The target is a seed plant protein containing the ferredoxin-like fold domain of large ribosomal subunit protein uL30. Its site is a patch of helices and loops, rich in lysine and arginine around a few hydrophobic residues. The binder is an antibody Fv.

Target sequence: MSAVSELDFVRMKNRVKLRKSTLSNPESKLLFVIRIHGSKDMHPRTRKTLHLLRLRQIFDGVFLKANQATLNMLLRVEPFVTYGYPNLKNVKELVYKKGTGKVDKQRVPLTDNNLIEQALGSHGVICLEDIVHEIATVGPHFKETTSFLYPFKLKKPEDGVLHKKKRPYKDGGDTGNREDKINDLISMMN

Starting design: VH: EVQLVQSGAEVKKPGASVKVSCKASGYDFLEILYHWVRQAPGQGLEWIGYIHPKYDLITYRRKFQGRVTMTADTSTSTVYMELSSLRSEDTAVYYCARDDEDISSIIFAYWGQGTLVTVSS VL: DVQVTQSPSSLSASVGDRVTITCRSSQSLTDSDGISYLSWYLHKPGKAPQLLIYEASNRASGVPDRFSGSGSGTDFTLTISSLQPEDFATYYCQQSYDLPSTFGQGTKVEIK

Computed backbone of the complex, before any changes:
């Protein structure tokens, strides 16, 4: 695949995202958001918005539905997060490797489908594959499914991956939308 | 000055639905979390859920999931809570409450006057 | 869910007494930045609840100096240094560290 083809793909995804954001808030586009900076120089409103996103600790990650509302939240927290469009491989690997759910006051690994069915069975989500499917397709029960999951606790990436100044990814830094390049980062941090 | 004015008392039969309104005055309706909290007779306070109008962020306590719907109307600065399939144990005073945007924690900084919902045969 | 439990469930005290109410959480409510997500409310029958203390120790606007809060982690205290007749009420602690936000069962303070 040529560099030109990759660039055209990125621009096509950007056009679709921008059109959906300006014309309607489509609920079919998936984001993965990673908190990459601590609390230094953080405004109280930004801290609250990170809390609402459940990005409480550095290297926490969450899935979000892309729409005008969530994009507005991401604008507020942009200096502290990076995000992009996770592919199916990474969605599956995140859920299978690091997926945990809220069960009886505990953070529980998703190794027992009975626990999934108990929590999400009323929505037709009864196993790990159903969770992956709801997330990857931004299904009708996306909110219930992602709310059942705890934020993903990712490992610190190797030195040199996130050592740039607090600048947007598009400007050579680390923050904000990195589109499909989020998948490289997810692979390093999962 | 921040004021939250709720709709009036309601009497409902089991199985019905109720929709309570909460009109906010003051600036920045969109930037603020609105909560719903209830108190059944002789009981303590019980959080139902919240809505953030700007972010369209809505979260319900699990026991109400499937029966409660929260909405906001930005043109009238009003939040709503609708509770369906009412039971006698849903008899309570329902409060809306507003967060404070300049405080890091989620707090119930301002409260509406309360709306009594009575569910009886 | 994070549980918060108050002690005592009720108490009787005279005007001028020092009153202490405790709130214990099933998990720490203090984040890595030192912010404690614990608030205290006053509730009188027929009236809306009133915020007294937020983030464990910060007095809300308009709340008299006799009300103070302290604590961190799992143990928190509301203190009324000199009880007044208008302080007859039920007091609630509330955590907002995790969803669902939860209230303590309440402490009824009776003036006698």
């Amino acid at each position: 695949m040529s560099a030109v083809s990759e660039l055209d793909f990125v621009r096509m995804k950007n056009r679709v995202k921008l059109r959906k954001s300006t014309l309607s808030n489509p609920e079919s586009k998936l984001l993965f958001v990673i908190r990459i900076h601590g609390s230094k120089d953080m405004h109280p409103r930004t801290r609250k918005t990170l809390h609402l996103l459940r990005l409480r600790q550095i290297f926490d990650g969450v899935f979000l539905k892309a729409n005008q509302a969530t994009l507005n939240m991401l604008l507020r927290v942009e200096p502290f997060v990076t995000y992009g469009y996770p592919n199916l491989k990474n969605v599956k690997e995140l859920v299978y490797k690091k997926g945990t759910g809220k069960v009886d006051k505990q953070r529980v690994p998703l190794t027992d489908n009975n626990l999934i069915e108990q929590a999400l069975g009323s929505h037709g989500v009864i196993c790990l594959e159903d969770i992956v499917h709801e997330i990857a397709t931004v299904g009708p029960h996306f909110k219930e499914t992602t709310s059942f999951l705890y934020p993903f606790k990712l490992k610190k990436p190797e030195d040199g991956v996130l050592h740039k100044k607090k600048r947007p990814y598009k400007d050579g830094g680390d923050t904000g939308n990195r589109e499909d390049k989020i998948n490289d980062l997810i692979s390093m941090m999962n | 000055e921040v004021q939250l004015v709720q709709s009036g008392a309601e009497v409902k039969k089991p199985g019905a639905s109720v929709k309570v309104s909460c009109k906010a005055s003051g600036y920045d309706f969109l930037e603020i979390l609105y909560h719903w909290v209830r108190q059944a007779p002789g009981q303590g306070l019980e959080w139902i859920g919240y809505i953030h109008p700007k972010y369209d962020l809505i979260t319900y306590r699990r026991k109400f999931q499937g029966r409660v719907t929260m909405t906001a109307d930005t043109s009238t600065s009003t939040v709503y809570m609708e509770l369906s399939s009412l039971r006698s144990e849903d008899t309570a005073v329902y409060y809306c409450a507003r967060d404070d945007e300049d405080i890091s924690s989620i707090i119930f900084a301002y409260w509406g006057q309360g709306t009594l919902v009575t569910v009886s045969s | 869910d994070v549980q918060v439990t108050q002690s005592p469930s009720s108490l009787s005290a005279s005007v001028g007494d020092r009153v202490t109410i405790t709130c214990r959480s099933s998990q720490s409510l203090t984040d890595s930045d030192g912010i404690s997500y614990l608030s205290w409310y006053l509730h009188k029958p027929g009236k809306a609840p009133q915020l007294l203390i937020y983030e464990a120790s910060n007095r809300a606007s308009g709340v008299p100096d006799r009300f103070s809060g302290s604590g961190s982690g799992t143990d928190f205290t509301l203190t009324i240094s000199s009880l007044q007749p208008e302080d007859f009420a039920t007091y609630y602690c509330q955590q907002s560290y995790d969803l669902p936000s939860t209230f303590g069962q309440g402490t009824k303070v009776e003036i006698k």

All structures and outcomes here are computed, so statements about binding describe predicted interface quality, untested by experiment. Binder residues carry H: (heavy) or L: (light), target residues have no prefix, and numbering is sequential along each chain. Each step edits the parent, the best design so far.

## Step 1

In H:Ile103Tyr/H:Ser105Gln/L:Tyr37His/L:Ser96Tyr, both old heavy-chain residues hydrogen-bond Lys48 through their backbones, while L:Tyr37 rests against His51 and L:Ser96 grazes it. The set is predicted to be very harmful. No reliable pose emerges, perhaps because three enlarged side chains crowd the interface.

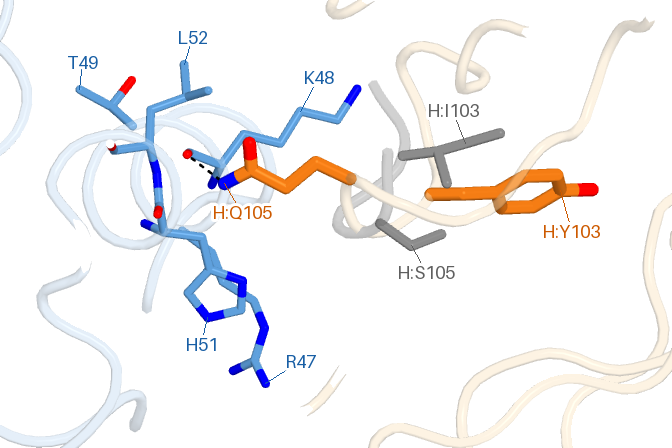
H:Ser105Gln/H:Ile103Tyr near Arg47, Lys48 and His51, with old side chains gray, new ones orange and target residues blue. The close-ups each come from a single predicted structure, whose polar contacts are dashed; the text counts only contacts that most of the models share.

## Step 2

H:Tyr55Phe/H:Ile58Thr alters a tyrosine that touches Asn72 and Met73 and hydrogen-bonds Arg76, and an isoleucine whose backbone bonds to Lys143. The pair badly underperforms in silico. The binder sits differently, with neither new residue holding a contact, and either edit could be responsible.

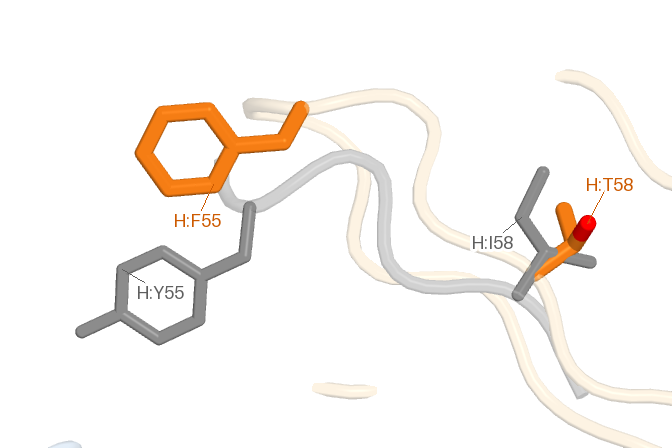
H:Tyr55Phe/H:Ile58Thr, with the parent overlaid on the new pose.

## Step 3

H:Glu31Asp/H:Leu57Ile/L:Asp33Glu/L:Tyr97Trp spans both chains. H:Glu31 pairs with Arg76, H:Leu57 covers Leu52 and Met73, L:Asp33 engages Ser39 and Arg47, and the L:Tyr97 backbone bonds to His51 and Arg56. The variant is far inferior by the score. Its placement is uncertain, suggesting that chemically similar replacements can still spoil the fit.

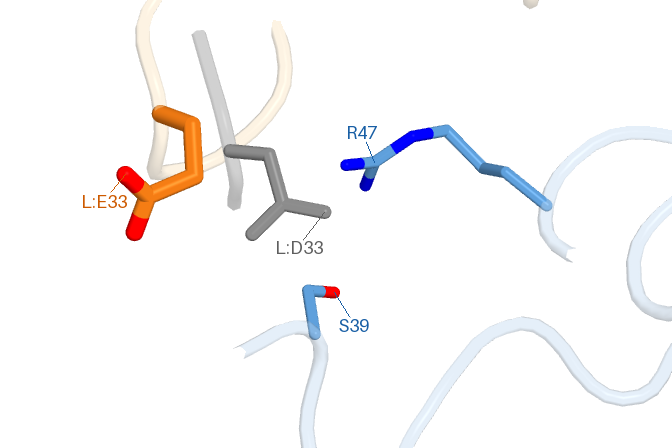
L:Asp33Glu beside Ser39 and Arg47, overlaid on the parent's pose.

## Step 4

H:Lys54Gln removes a positive charge lying close to another, Arg76. This is predicted to weaken binding. The glutamine meets Ala69, the pose shifts, and H:Leu33 leaves Leu52. Any relief from repulsion seems outweighed by the rearrangement.

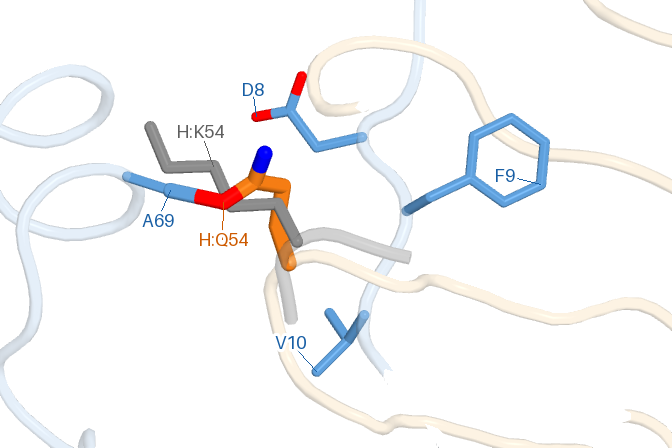
H:Lys54Gln near Phe9 and Ala69, with the parent overlaid on the new pose.

## Step 5

H:His52Met replaces a CDR-H2 residue that only brushes Leu52. The edit is predicted to be very harmful, leaving no dependable pose. So slight a contact cannot explain this; the histidine may instead support its loop.

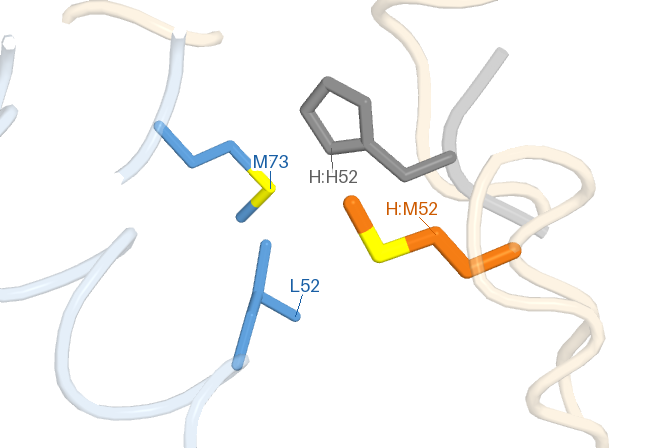
H:His52Met beside Leu52 and Met73.

## Step 6

H:Glu31Trp/H:Ile58Pro/L:Tyr97Val/L:Asp98Gln replaces two acids, paired with Arg76 and Arg56, and two residues whose backbones bond to Lys143, His51 and Arg56. The variant falls far below the parent in silico. It cannot be placed reliably, plausibly in part because two salt bridges are removed.

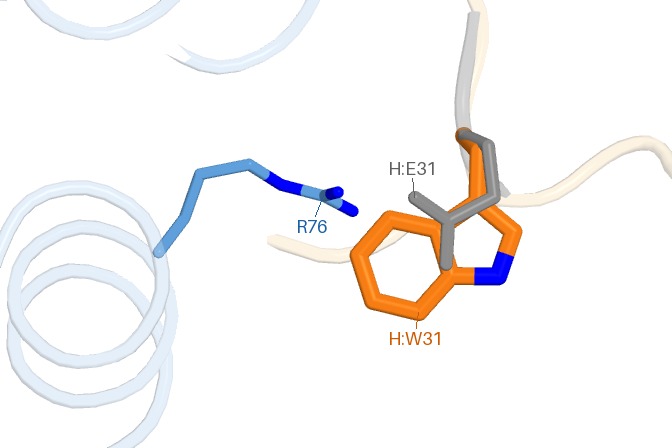
H:Glu31Trp near Arg76, overlaid on the parent's pose.

## Step 7

H:Leu30Ile changes a CDR-H1 residue with no lasting target contact. It is predicted to be helpful and is carried forward. The isoleucine makes no steady contact either, and H:Leu33 loses Leu52, so the contacts leave the gain unexplained. Branching nearer the backbone may adjust the loop.

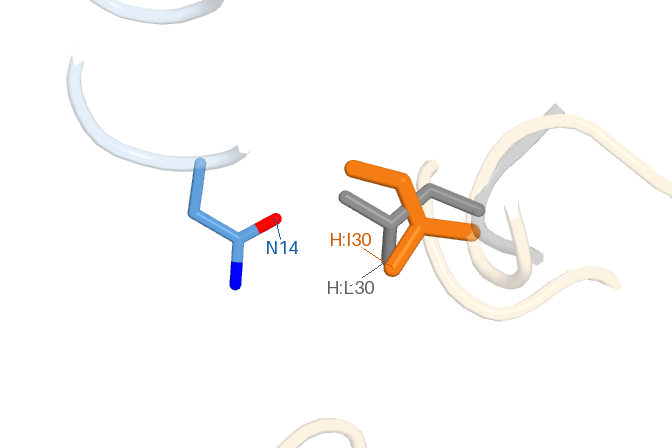
H:Leu30Ile near Asn14, with the previous parent overlaid on the new pose.

## Step 8

Before H:Ile58Ser/H:Glu101Gln/H:Ser104Gln/L:Ile35Glu, the H:Ile58 backbone bonds to Lys143, H:Glu101 pairs with Arg45, H:Ser104 meets Pro44 and Arg47, and L:Ile35 leans on Arg47. The set is predicted to weaken binding greatly. No trustworthy pose remains; losing a salt bridge and disturbing the packing around Arg47 may both contribute.

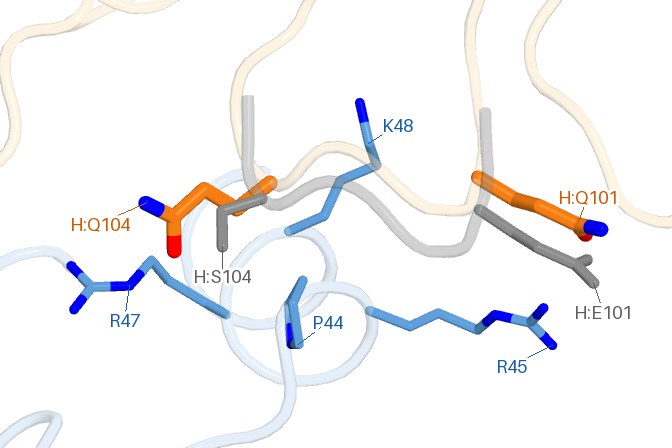
H:Ser104Gln/H:Glu101Gln beside Pro44, Arg45, Arg47 and Lys48.

## Step 9

H:Tyr55Phe/H:Asp99Glu removes the hydroxyl bonded to Arg76 and lengthens the acid paired with Lys48. The result is far inferior by the score. The new ring touches Asn72, Met73 and Arg76, and the Lys48 bridge survives, but H:Glu101 and H:Asp102 lose contacts with Arg45. A displaced CDR-H3 may be the cost.

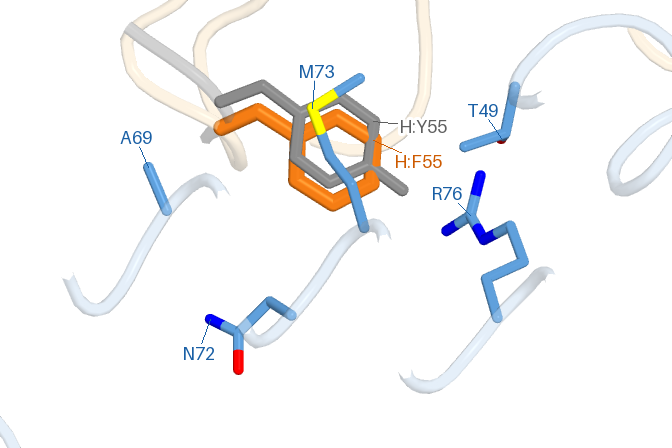
H:Tyr55Phe among Thr49, Asn72, Met73 and Arg76.

## Step 10

H:Glu31Asp/L:Leu99Asp shortens the acid paired with Arg76 and replaces a leucine that now has no steady contact. The pair is predicted to strengthen binding and joins the parent. H:Asp31 bridges both Arg45 and Arg76, and H:Tyr55 gains Thr49, although H:Asp102 releases Arg45. The double bridge is a plausible cause, but extra negative charge near a basic site could also help.

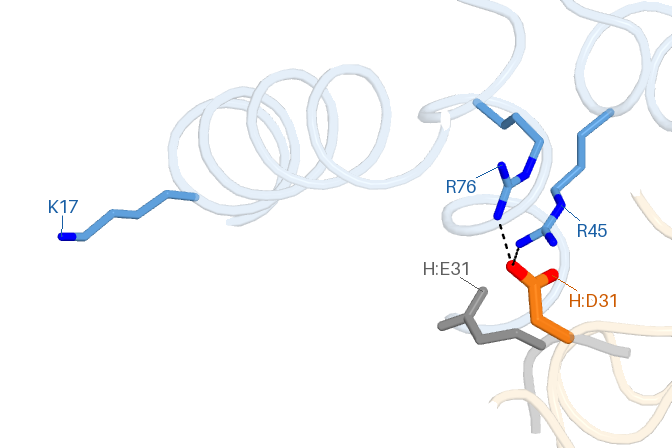
H:Glu31Asp with Lys17, Arg45 and Arg76.

## Step 11

H:Ile106Val/L:Tyr37Phe/L:Ser96Arg/L:Tyr97Phe changes one residue against Lys48 and three contacting His51, with L:Tyr97 also bonding to Arg56. The variant underperforms severely in silico. Those contacts persist, but L:Arg96 lies near Arg56, and L:Ile35 loses Arg47. Repulsion between the arginines is a likely contributor, though it is not tested alone.

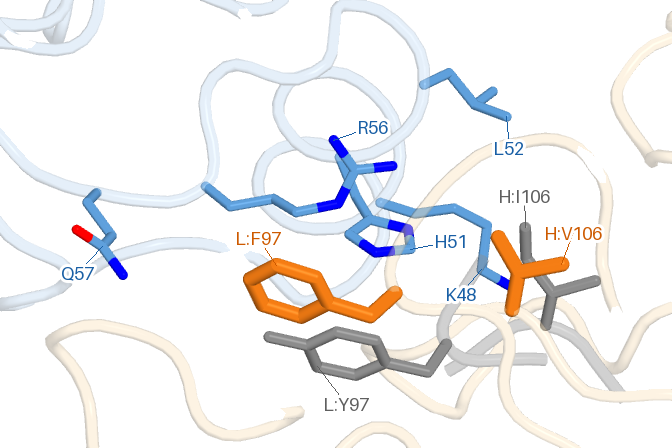
L:Tyr97Phe/H:Ile106Val near Lys48, His51 and Arg56.

## Step 12

H:Ser105Trp/L:Ile35Asp replaces a serine whose backbone bonds to Lys48 and an isoleucine lying against Arg47. Together they are predicted to be very harmful. L:Asp35 forms a salt bridge with Arg47, but the tryptophan merely skims Arg47 and Lys48, and L:Tyr97 loses its His51 bond. The bulky ring probably prevents a close approach.

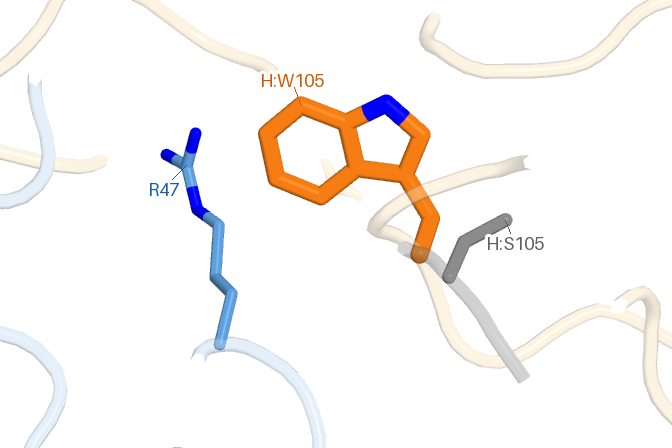
H:Ser105Trp beside Arg47.

## Step 13

H:Tyr55Phe/H:Asp99Glu/H:Ile107Gly/L:Ser36Asn combines the step 9 edits with two at positions lacking steady contacts. H:Tyr55 now hydrogen-bonds Thr49 and Arg76, and H:Asp99 pairs with Lys48. The variant is superior by the score and becomes the parent.

H:Phe55 nestles among Thr49, Leu52, Asn72, Met73 and Arg76, H:Glu99 keeps the bridge, and L:Ser32 gains a backbone-to-backbone bond with Arg56. H:Gly107 and L:Asn36 make no steady contact but may reshape their loops. The contrast with step 9 could stem from them or from the edits inherited in step 10.

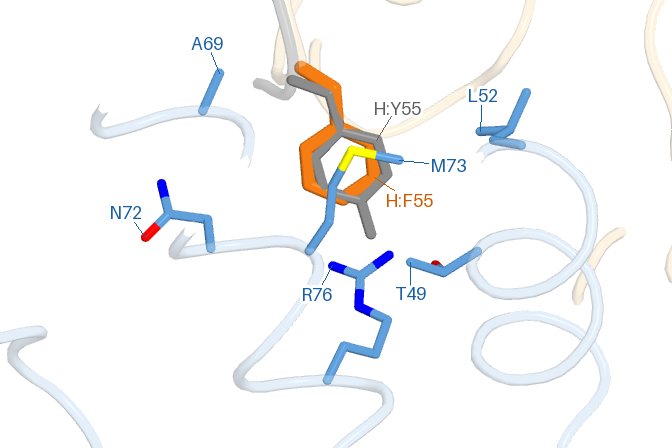
H:Tyr55Phe among Thr49, Leu52, Asn72, Met73 and Arg76.

## Step 14

H:Ile58Asp/L:Asp98Glu alters a residue whose backbone bonds to Lys143 and an acid paired with Arg56. The pair is predicted to be harmless but no better, so the parent stays. H:Asp58 adds a salt bridge to Lys143, while L:Glu98 only grazes Arg56 and Tyr150. The gain and loss appear to cancel.

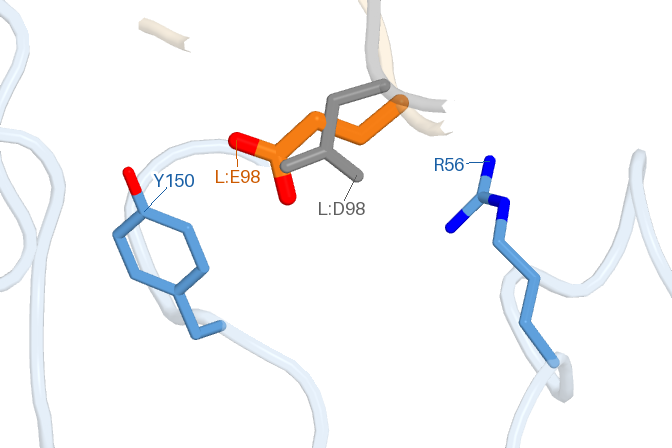
L:Asp98Glu near Arg56 and Tyr150.

## Step 15

L:Tyr97His replaces a ring that lies against Arg56 and hydrogen-bonds Gln57. The edit is predicted to weaken binding. Histidine keeps the backbone bonds to His51 and Arg56 but loses both side-chain contacts, and L:Asp31 releases Arg47. The smaller ring probably supports this part of the interface less well.

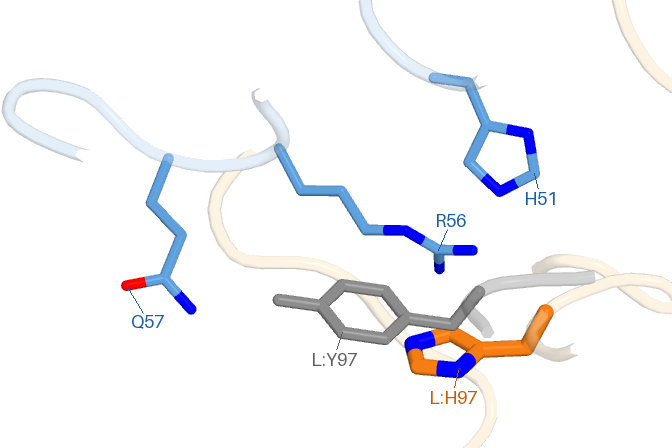
L:Tyr97His with His51, Arg56 and Gln57.

## Step 16

Before H:Asp31Glu/H:His52Asn/H:Glu99Asp/L:Asp99Glu, H:Asp31 bridges Arg45 and Arg76, H:His52 brushes Leu52, H:Glu99 pairs with Lys48, and the L:Asp99 backbone bonds to Lys102. The variant underperforms in silico. H:Glu31 keeps only Arg76, L:Glu99 scarcely meets Lys102, and H:Ser105 loses its Lys48 bond. These losses may add up, even though H:Asp99 retains the bridge and H:Glu101 picks up Arg45.

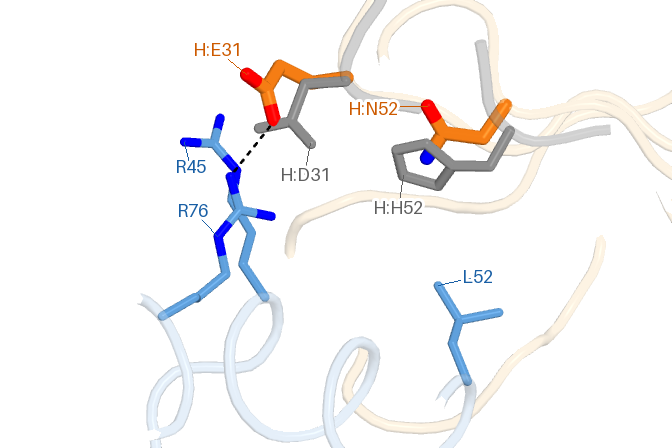
H:Asp31Glu/H:His52Asn near Arg45, Leu52 and Arg76.

## Step 17

L:Pro100Glu puts an acid at a CDR-L3 position with no steady contact. The variant is about level by the score and is not kept. The glutamate finds no lasting partner. Elsewhere, new bridges to Arg45 and Arg54 seem to offset lost bonds to Lys48, Arg56 and Lys143.

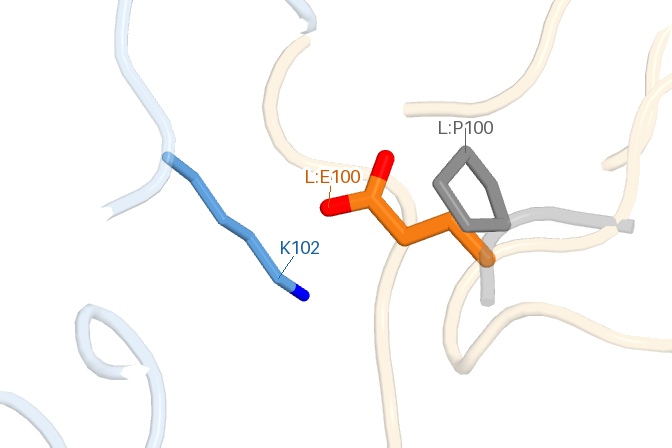
L:Pro100Glu near Lys102.

## The final design

The best design comes from step 13 and far outperforms the start in silico, with a confidently predicted interface. It carries H:Leu30Ile/H:Glu31Asp/H:Tyr55Phe/H:Asp99Glu/H:Ile107Gly/L:Ser36Asn/L:Leu99Asp.

Final sequence: VH: EVQLVQSGAEVKKPGASVKVSCKASGYDFIDILYHWVRQAPGQGLEWIGYIHPKFDLITYRRKFQGRVTMTADTSTSTVYMELSSLRSEDTAVYYCAREDEDISSIGFAYWGQGTLVTVSS VL: DVQVTQSPSSLSASVGDRVTITCRSSQSLTDSDGINYLSWYLHKPGKAPQLLIYEASNRASGVPDRFSGSGSGTDFTLTISSLQPEDFATYYCQQSYDDPSTFGQGTKVEIK

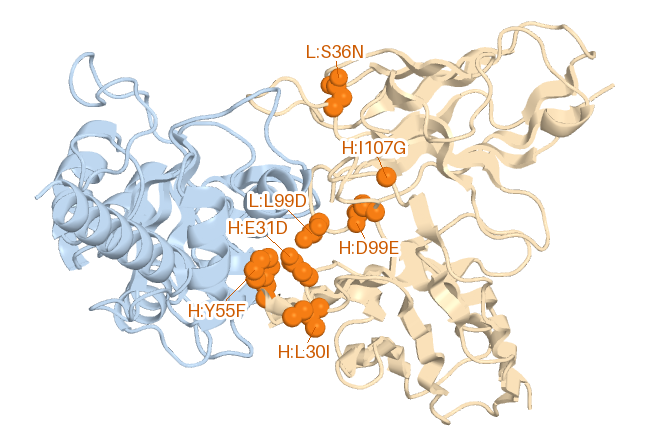
The final complex, with the target pale blue, the binder pale orange and changed side chains as orange spheres.

## What this target wants

The predictions favor acids placed to meet particular basic residues: H:Asp31 between Arg45 and Arg76, H:Asp28 at Arg45, an acid at H:99 for Lys48, L:Asp31 and L:Asp33 at Arg47, and L:Asp98 at Arg56. They also favor hydrophobic cover for the Leu52 and Met73 patch from H:Leu33, H:Tyr50, H:Leu57 and an aromatic ring at H:55, where the merit of phenylalanine depends on the accompanying edits. On the light chain, L:Tyr37 meets His51, and L:Tyr97 meets Arg56 and Gln57.

Single edits support keeping H:Ile30, H:His52 and H:Lys54, although their contacts give little hint of their value. Grouped edits suggest, less certainly, avoiding bulk at H:105, where a small serine lets the backbone reach Lys48, and avoiding positive charge at L:96 beside Arg56. An added salt bridge brings no predicted gain when the design gives up as much elsewhere.